The target is acyl-CoA-binding protein from Comamonadaceae.

Target sequence: MSDLNTAFEAAKEAALNMSERPDNQTLLKLYGLYKQGAHGDNNEPKPGFTDFVASAKWNAWNQCKGMAQDDAKQQYIDMIQELL

Starting binder sequence: SSFIEELVDAMEEVNKKQEKVLKEVRKIFKEAEKKGKPVKEPVEKAIKVLREFEKETGLPIPEEQAAEIFAEEAGPEPFAEKIKKEARKLYAEQ

The two are predicted to dock like this:
Amino acid sequence: MSDLNTAFEAAKEAALNMSERPDNQTLLKLYGLYKQGAHGDNNEPKPGFTDFVASAKWNAWNQCKGMAQDDAKQQYIDMIQELL
Amino acid sequence: SSFIEELVDAMEEVNKKQEKVLKEVRKIFKEAEKKGKPVKEPVEKAIKVLREFEKETGLPIPEEQAAEIFAEEAGPEPFAEKIKKEARKLYAEQ
């Protein structure tokens, strides 16, 4: 397992120890980076447009489209470390 | 799923506000359709409702999503398409 993948898994667990709940924009950015890092580009169908949370999640992941998985993992790690 | 996804899914204030937003948008368009007024002012009011939601919650609503919401809440064609077209024209300006 690469150092990056080990750090990514550790950051996922470290998120449980955030001192405060981040604001919604930060949470959505973290969510998008997590999904891009773990799964790559968003190829899921759009959710119903009146489901605002599901739409925001889909959009946050979709904004990462084209970003390499390793780049997304590194950005996720960096953001989590800033929030600890 | 990740802990971050759990926090996103637990945005209770967003869920409560979204119901109010949809009801208010529907009311604006039903009154406008009933009165037969031009759609510019009703669409401007509905956009303001969405912008307030974005400001309060931090959740962005892209132009195309806003247009689809407005069309859905406006009801059947042809009124819904008129609303949707006007929303696309005005949304970036507001």

All structures are computed, and every effect reported comes from comparing predicted complexes, with nothing measured.

Mutant Q18Y/E73T shows enhanced predicted binding. In binder helix 1, Q18 lies against target F52 and hydrogen-bonds to its backbone. Y18 bonds instead to the backbone of target F49 and contacts both T50 and F52, a reach that suits an aromatic ring with a polar tip. E73, in helix 3, only grazes target T50, and T73 makes no stable contact. The tyrosine is the likelier contributor, though it is not tested alone. This mutant becomes the parent.

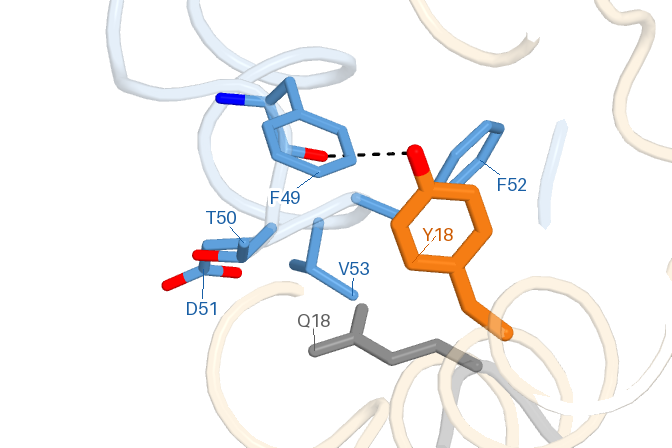
Q18Y beside target F49 to V53, with the old side chain in gray, the new one in orange and target residues in blue. In every panel, a dashed line is a polar contact in that particular model; the discussion ignores those that don't recur across predictions.

For S1T/F53L, predicted binding deteriorates sharply relative to the parent. Binder position 1 has no stable target contact in either form. In helix 2, L53 still meets target F52, but a leucine cannot reproduce the ring-to-ring contact available to phenylalanine. Binder N15 also loses hydrogen bonds to target D51 and F52, suggesting a wider disturbance of this patch. The parent is retained.

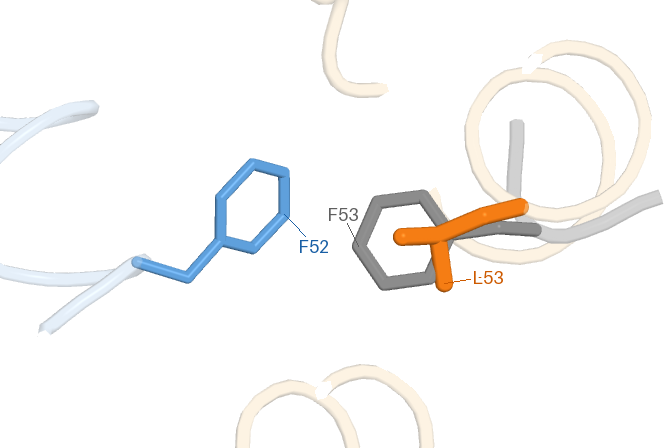
F53L with target F52.

As a result of V14Y/E68Y, predicted affinity decreases. V14, in binder helix 1, rests against target F52 and V53, whereas Y14 only skims N24 and F52, so the larger ring apparently fits this spot poorly. In helix 3, Y68 keeps the contact with target F49, adds one with K46 and hydrogen-bonds to the P47 backbone. These additions do not yield a net gain, and the pair is dropped.

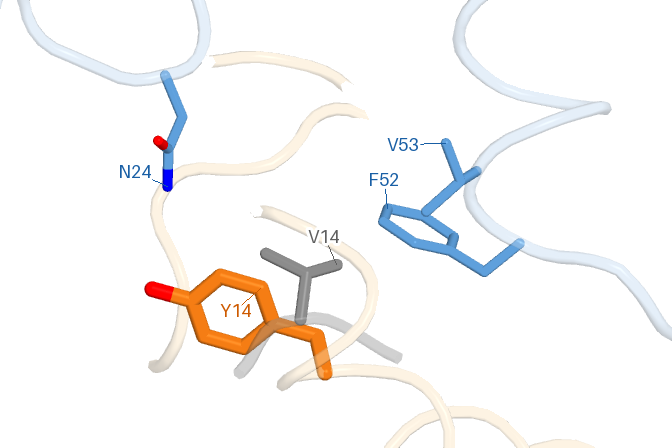
V14Y with target N24, F52 and V53.

Mutant Y18I/L59F has greatly diminished predicted binding and is discarded. No reliable complex is obtained, so the new contacts cannot be described. Isoleucine lacks the hydroxyl that lets binder Y18 reach the target F49 backbone. L59, in the binder loop after helix 2, sits among target N24, Q25, L28 and F52, where a rigid ring may be hard to accommodate. Either substitution could be responsible.

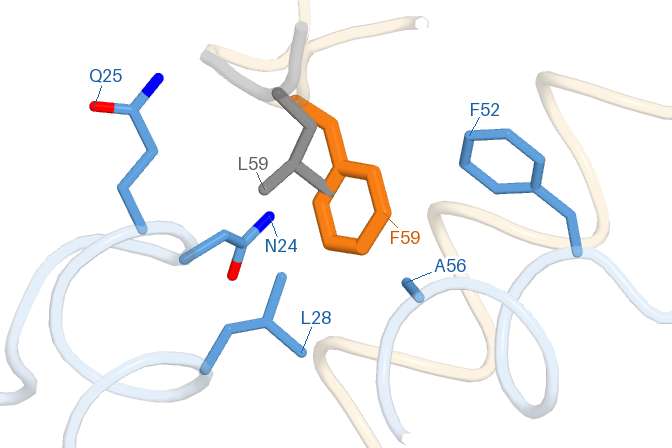
L59F with target N24, Q25, L28, F52 and A56.

With V14N/I61M, modelled binding falls below that of the parent, which is kept. Binder N14 gives up the contacts with target F52 and V53 and only brushes N24. M61, in the loop before helix 3, meets target F52 as I61 does, although nearby binder L59 loses target Q25 and L28. Together with V14Y, this suggests that position 14 prefers a compact, nonpolar side chain.

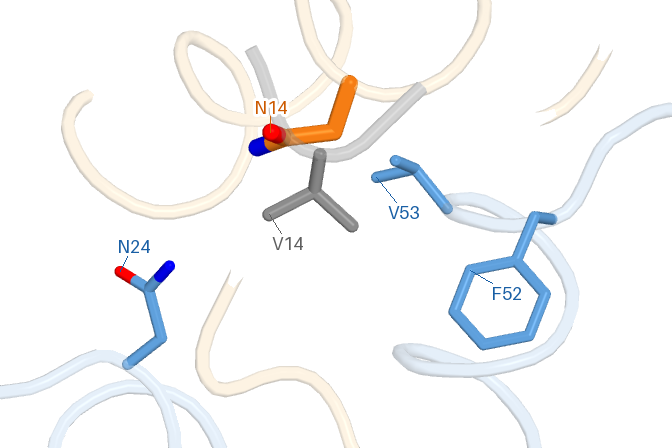
V14N with target N24, F52 and V53.

The substitutions L7F/M11A lower the expected affinity. Both lie in binder helix 1. F7 extends the leucine's contact with target L27 to N24, L28, V53 and K57, while A11 keeps only V53 and surrenders the methionine's contacts with N24, L27 and L28. The ring thus takes over much of the surface that methionine covered, but apparently substitutes imperfectly for the flexible chain. Neither change is kept.

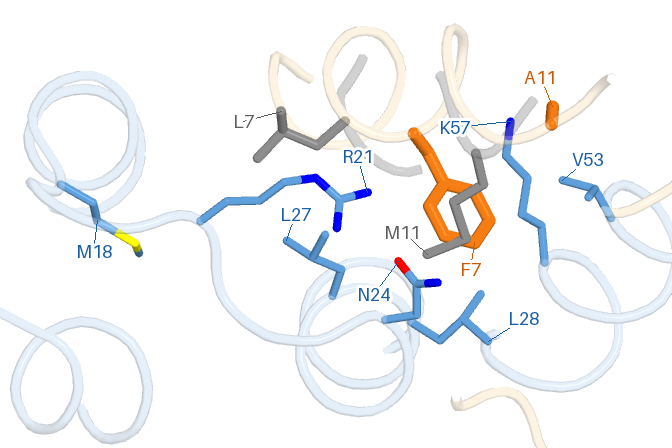
L7F/M11A with target residues including N24, L27, L28, V53 and K57.

In mutant F53L/E64P, predicted binding is strongly diminished. Binder L53 here has no stable contact with target F52. Position 64 makes no steady contact before or after, although proline could alter the beginning of helix 3. A large loss with F53L alongside a different partner points toward the missing phenylalanine, and the parent stands.

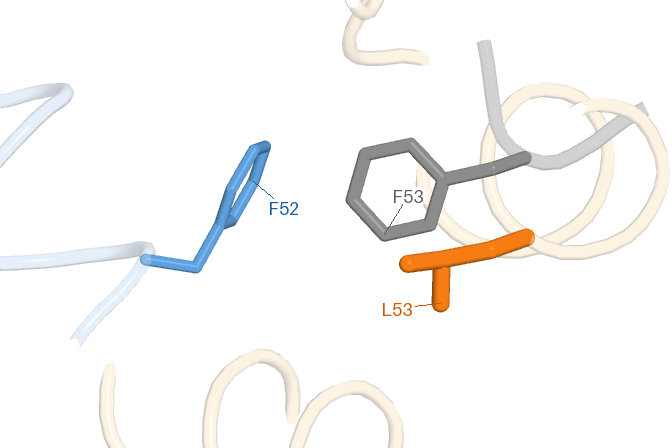
F53L with target F52.

For F53M/E68D, predicted binding deteriorates markedly, and the mutant is set aside. Binder M53 still contacts target F52, so merely placing a hydrophobic side chain there seems insufficient. The shorter D68 hardly reaches target F49, against which the glutamate rests, and this may add to the loss.

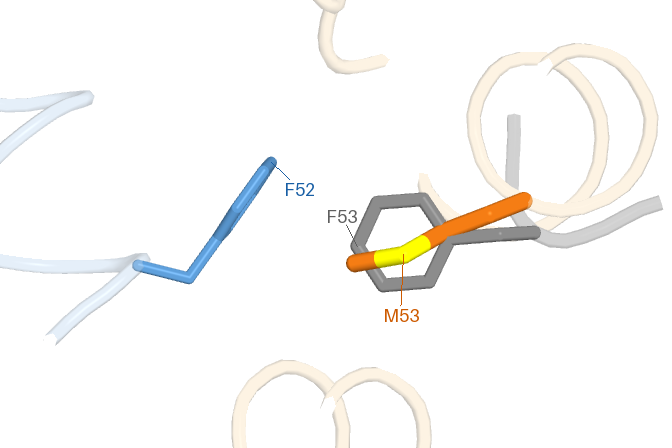
F53M with target F52.

After I61L/E68K, computed affinity holds at about the parent's level. Binder L61 preserves the contact with target F52, as expected of a conservative exchange. K68 no longer rests on target F49 and brings a positive charge near target K46. The lack of a net penalty suggests that position 68 is not critical, perhaps because lysines can flex apart. The parent is unchanged.

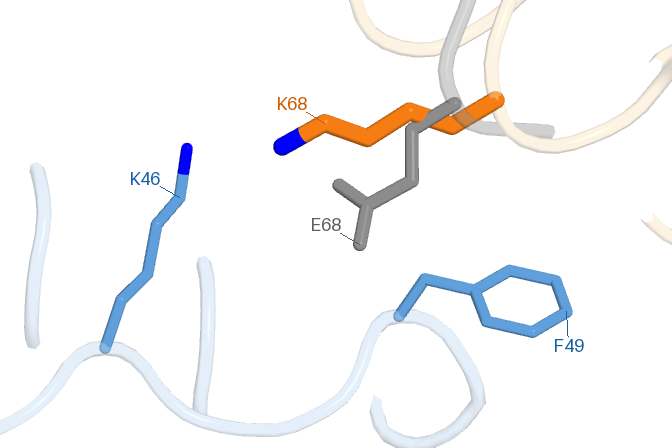
E68K with target K46 and F49.

Mutant I4L/F53M shows much weaker predicted binding and is not adopted. I4, early in binder helix 1, fits among target A15, L30, Y31 and Y76, but the differently branched L4 retains only L30. M53 has no stable contact with target F52, and binder Y18 loses its hydrogen bond to the target F49 backbone. Both hydrophobic regions are disturbed, so the loss cannot be assigned to one.

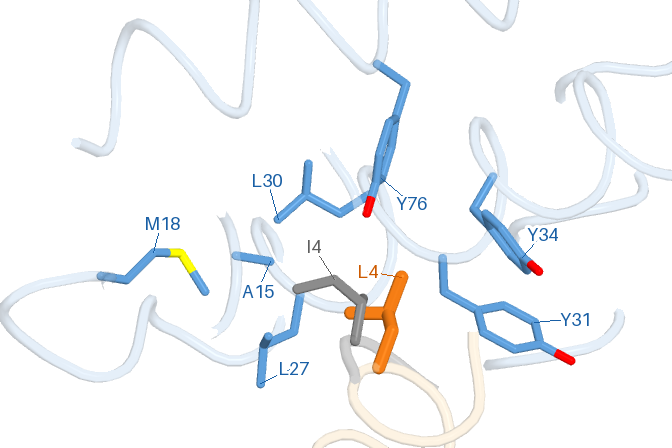
I4L with target residues including A15, L30, Y31 and Y76.

With S2D/P60K, modelled binding remains essentially unchanged. Near the binder N-terminus, D2 keeps the serine's contact with target Y34 and adds a hydrogen bond to Y76. Loop position 60 is marginal to the interface, with proline and lysine each only grazing target F52. Binder E5 gains a salt bridge to target K57, while M11 loses target V53. Gains and losses may cancel, and the parent stays.

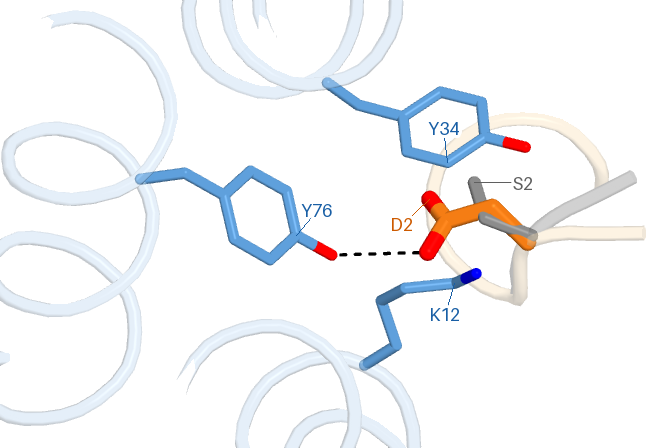
S2D with target K12, Y34 and Y76.

As a result of N15Q/I47F, predicted affinity increases. In binder helix 1, N15 hydrogen-bonds to target D51 and to the backbone of F52 and V53. Q15 keeps those backbone bonds, adds one to the T50 backbone and lies against D51 instead of bonding to it. Its longer side chain plausibly spans this stretch better. Position 47, in helix 2, has no stable target contact, so any effect of F47 is probably indirect. Both substitutions pass into the new parent.

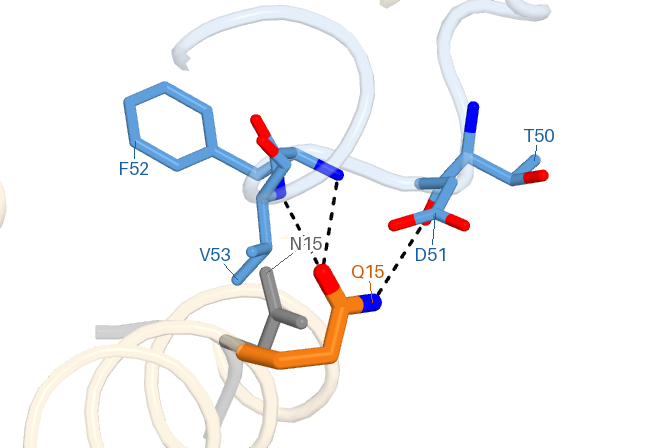
N15Q with target T50, D51, F52 and V53.

Mutant A10N/T57V shows enhanced predicted binding and becomes the parent. A10, in binder helix 1, lightly touches target R21, N24 and L27, whereas N10 has no stable contact. In helix 2, position 57 hydrogen-bonds to target N24 through its own backbone, so valine preserves the bond despite lacking threonine's hydroxyl. The contacts do not explain the gain.

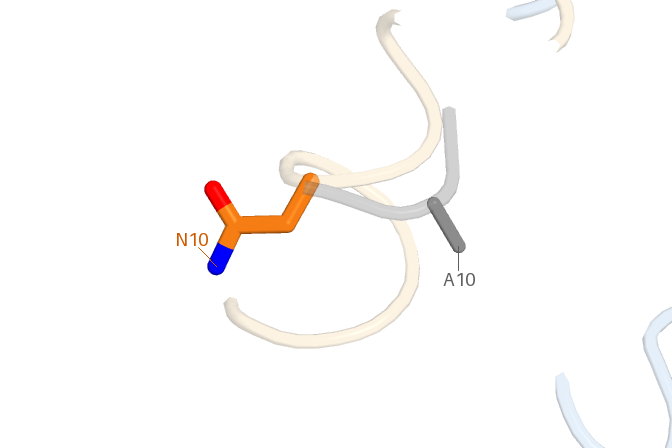
A10N, with the old binder laid onto the new pose and no target residue near enough to draw.

For L59M/I69P, predicted binding deteriorates steeply, and the parent is retained. Binder M59 keeps target N24, L28 and F52 but loses Q25. P69 abandons the isoleucine's contact with target F49, and binder Q65 loses its hydrogen bond to the backbone of that residue. Proline cannot donate a helical hydrogen bond, so distortion of helix 3 is a plausible cause, although M59 may contribute.

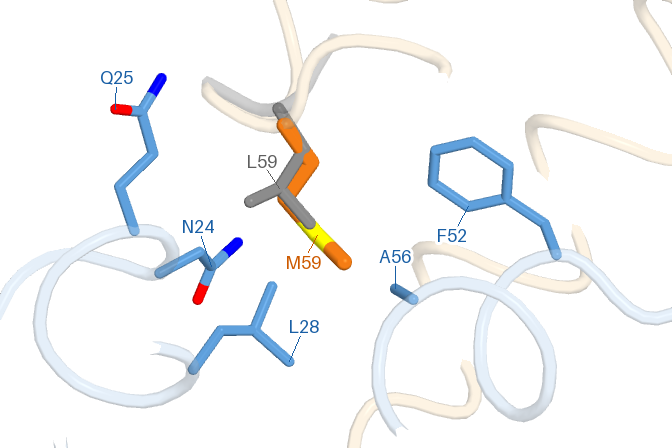
L59M with target N24, Q25, L28, F52 and A56.

The substitutions I4V/Y18R greatly reduce expected affinity and are not carried forward. The smaller binder V4 retains target L30 and Y31 but trades A15 for L27. R18 hydrogen-bonds to target T50 and still meets F52, yet loses both the packing against F49 and the bond to its backbone. Binder Q15 also loses its bond to the target T50 backbone. Arginine's polar contacts appear not to replace the tyrosine's fit, though V4 may share the cost.

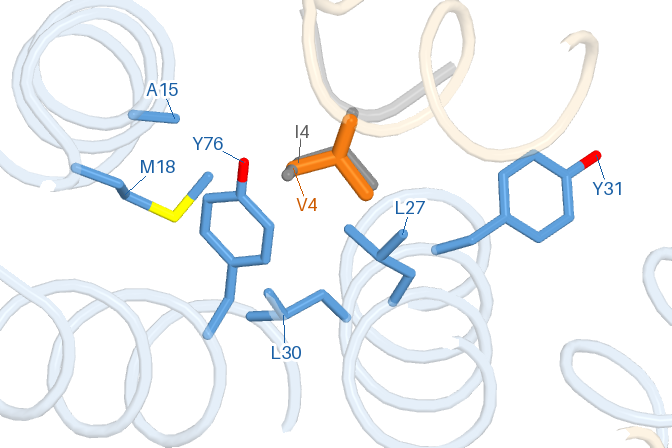
I4V with target residues including A15, L27, L30 and Y31.

In mutant I61F/E64Q, predicted binding is severely diminished, so the parent is kept. Binder F61 contacts target F52 more fully than I61, which only grazes it in this parent. Neutral Q64 loses the glutamate's salt bridge to target K46, and binder Q65 and E68 both let go of target F49. The lost charge, crowding by the new ring, or both may shift helix 3.

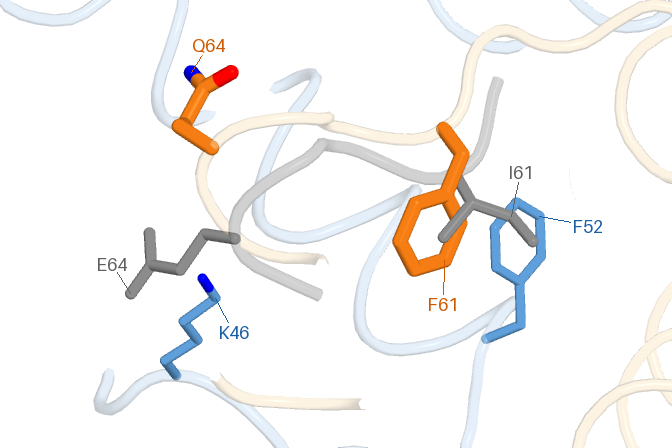
I61F/E64Q with target K46 and F52.

The best design carries A10N/N15Q/Q18Y/I47F/T57V/E73T. It has a confidently modelled interface and is predicted to bind far better than the starting binder.

Final binder sequence: SSFIEELVDNMEEVQKKYEKVLKEVRKIFKEAEKKGKPVKEPVEKAFKVLREFEKEVGLPIPEEQAAEIFAETAGPEPFAEKIKKEARKLYAEQ

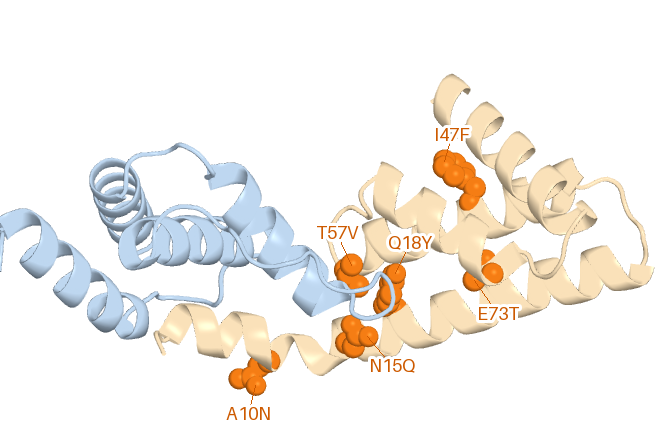
The final complex, with the target in pale blue, the binder in pale orange and side chains that differ from the start as orange spheres.

The predictions favor a binder that surrounds target F49 and F52 with well-fitted side chains and hydrogen-bonds to the neighboring backbone. Tyrosine at binder position 18 does both, and glutamine at 15 bonds along target T50 to V53. Around target F52, the preferred binder residues are phenylalanine at 53, a compact valine at 14 and leucine at 59. An intact helix 3 presents Q65 and I69 to target F49, and an acidic residue at 64 to target K46. Along helix 1, the predictions favor isoleucine at 4 against target A15, L30 and Y31, and leucine at 7 with methionine at 11 against target L27. Binder E5 and D9 supply acidic partners for target K35 and K57.

Because substitutions come in pairs, these individual preferences are inferences. The predictions disfavor leucine or methionine at binder position 53, isoleucine or arginine at 18, bulky or polar residues at 14, leucine or valine at 4, proline in helix 3, and probably phenylalanine at 59 or 61. Positions 2, 60 and 68 appear more tolerant, and added contacts alone do not ensure stronger predicted binding.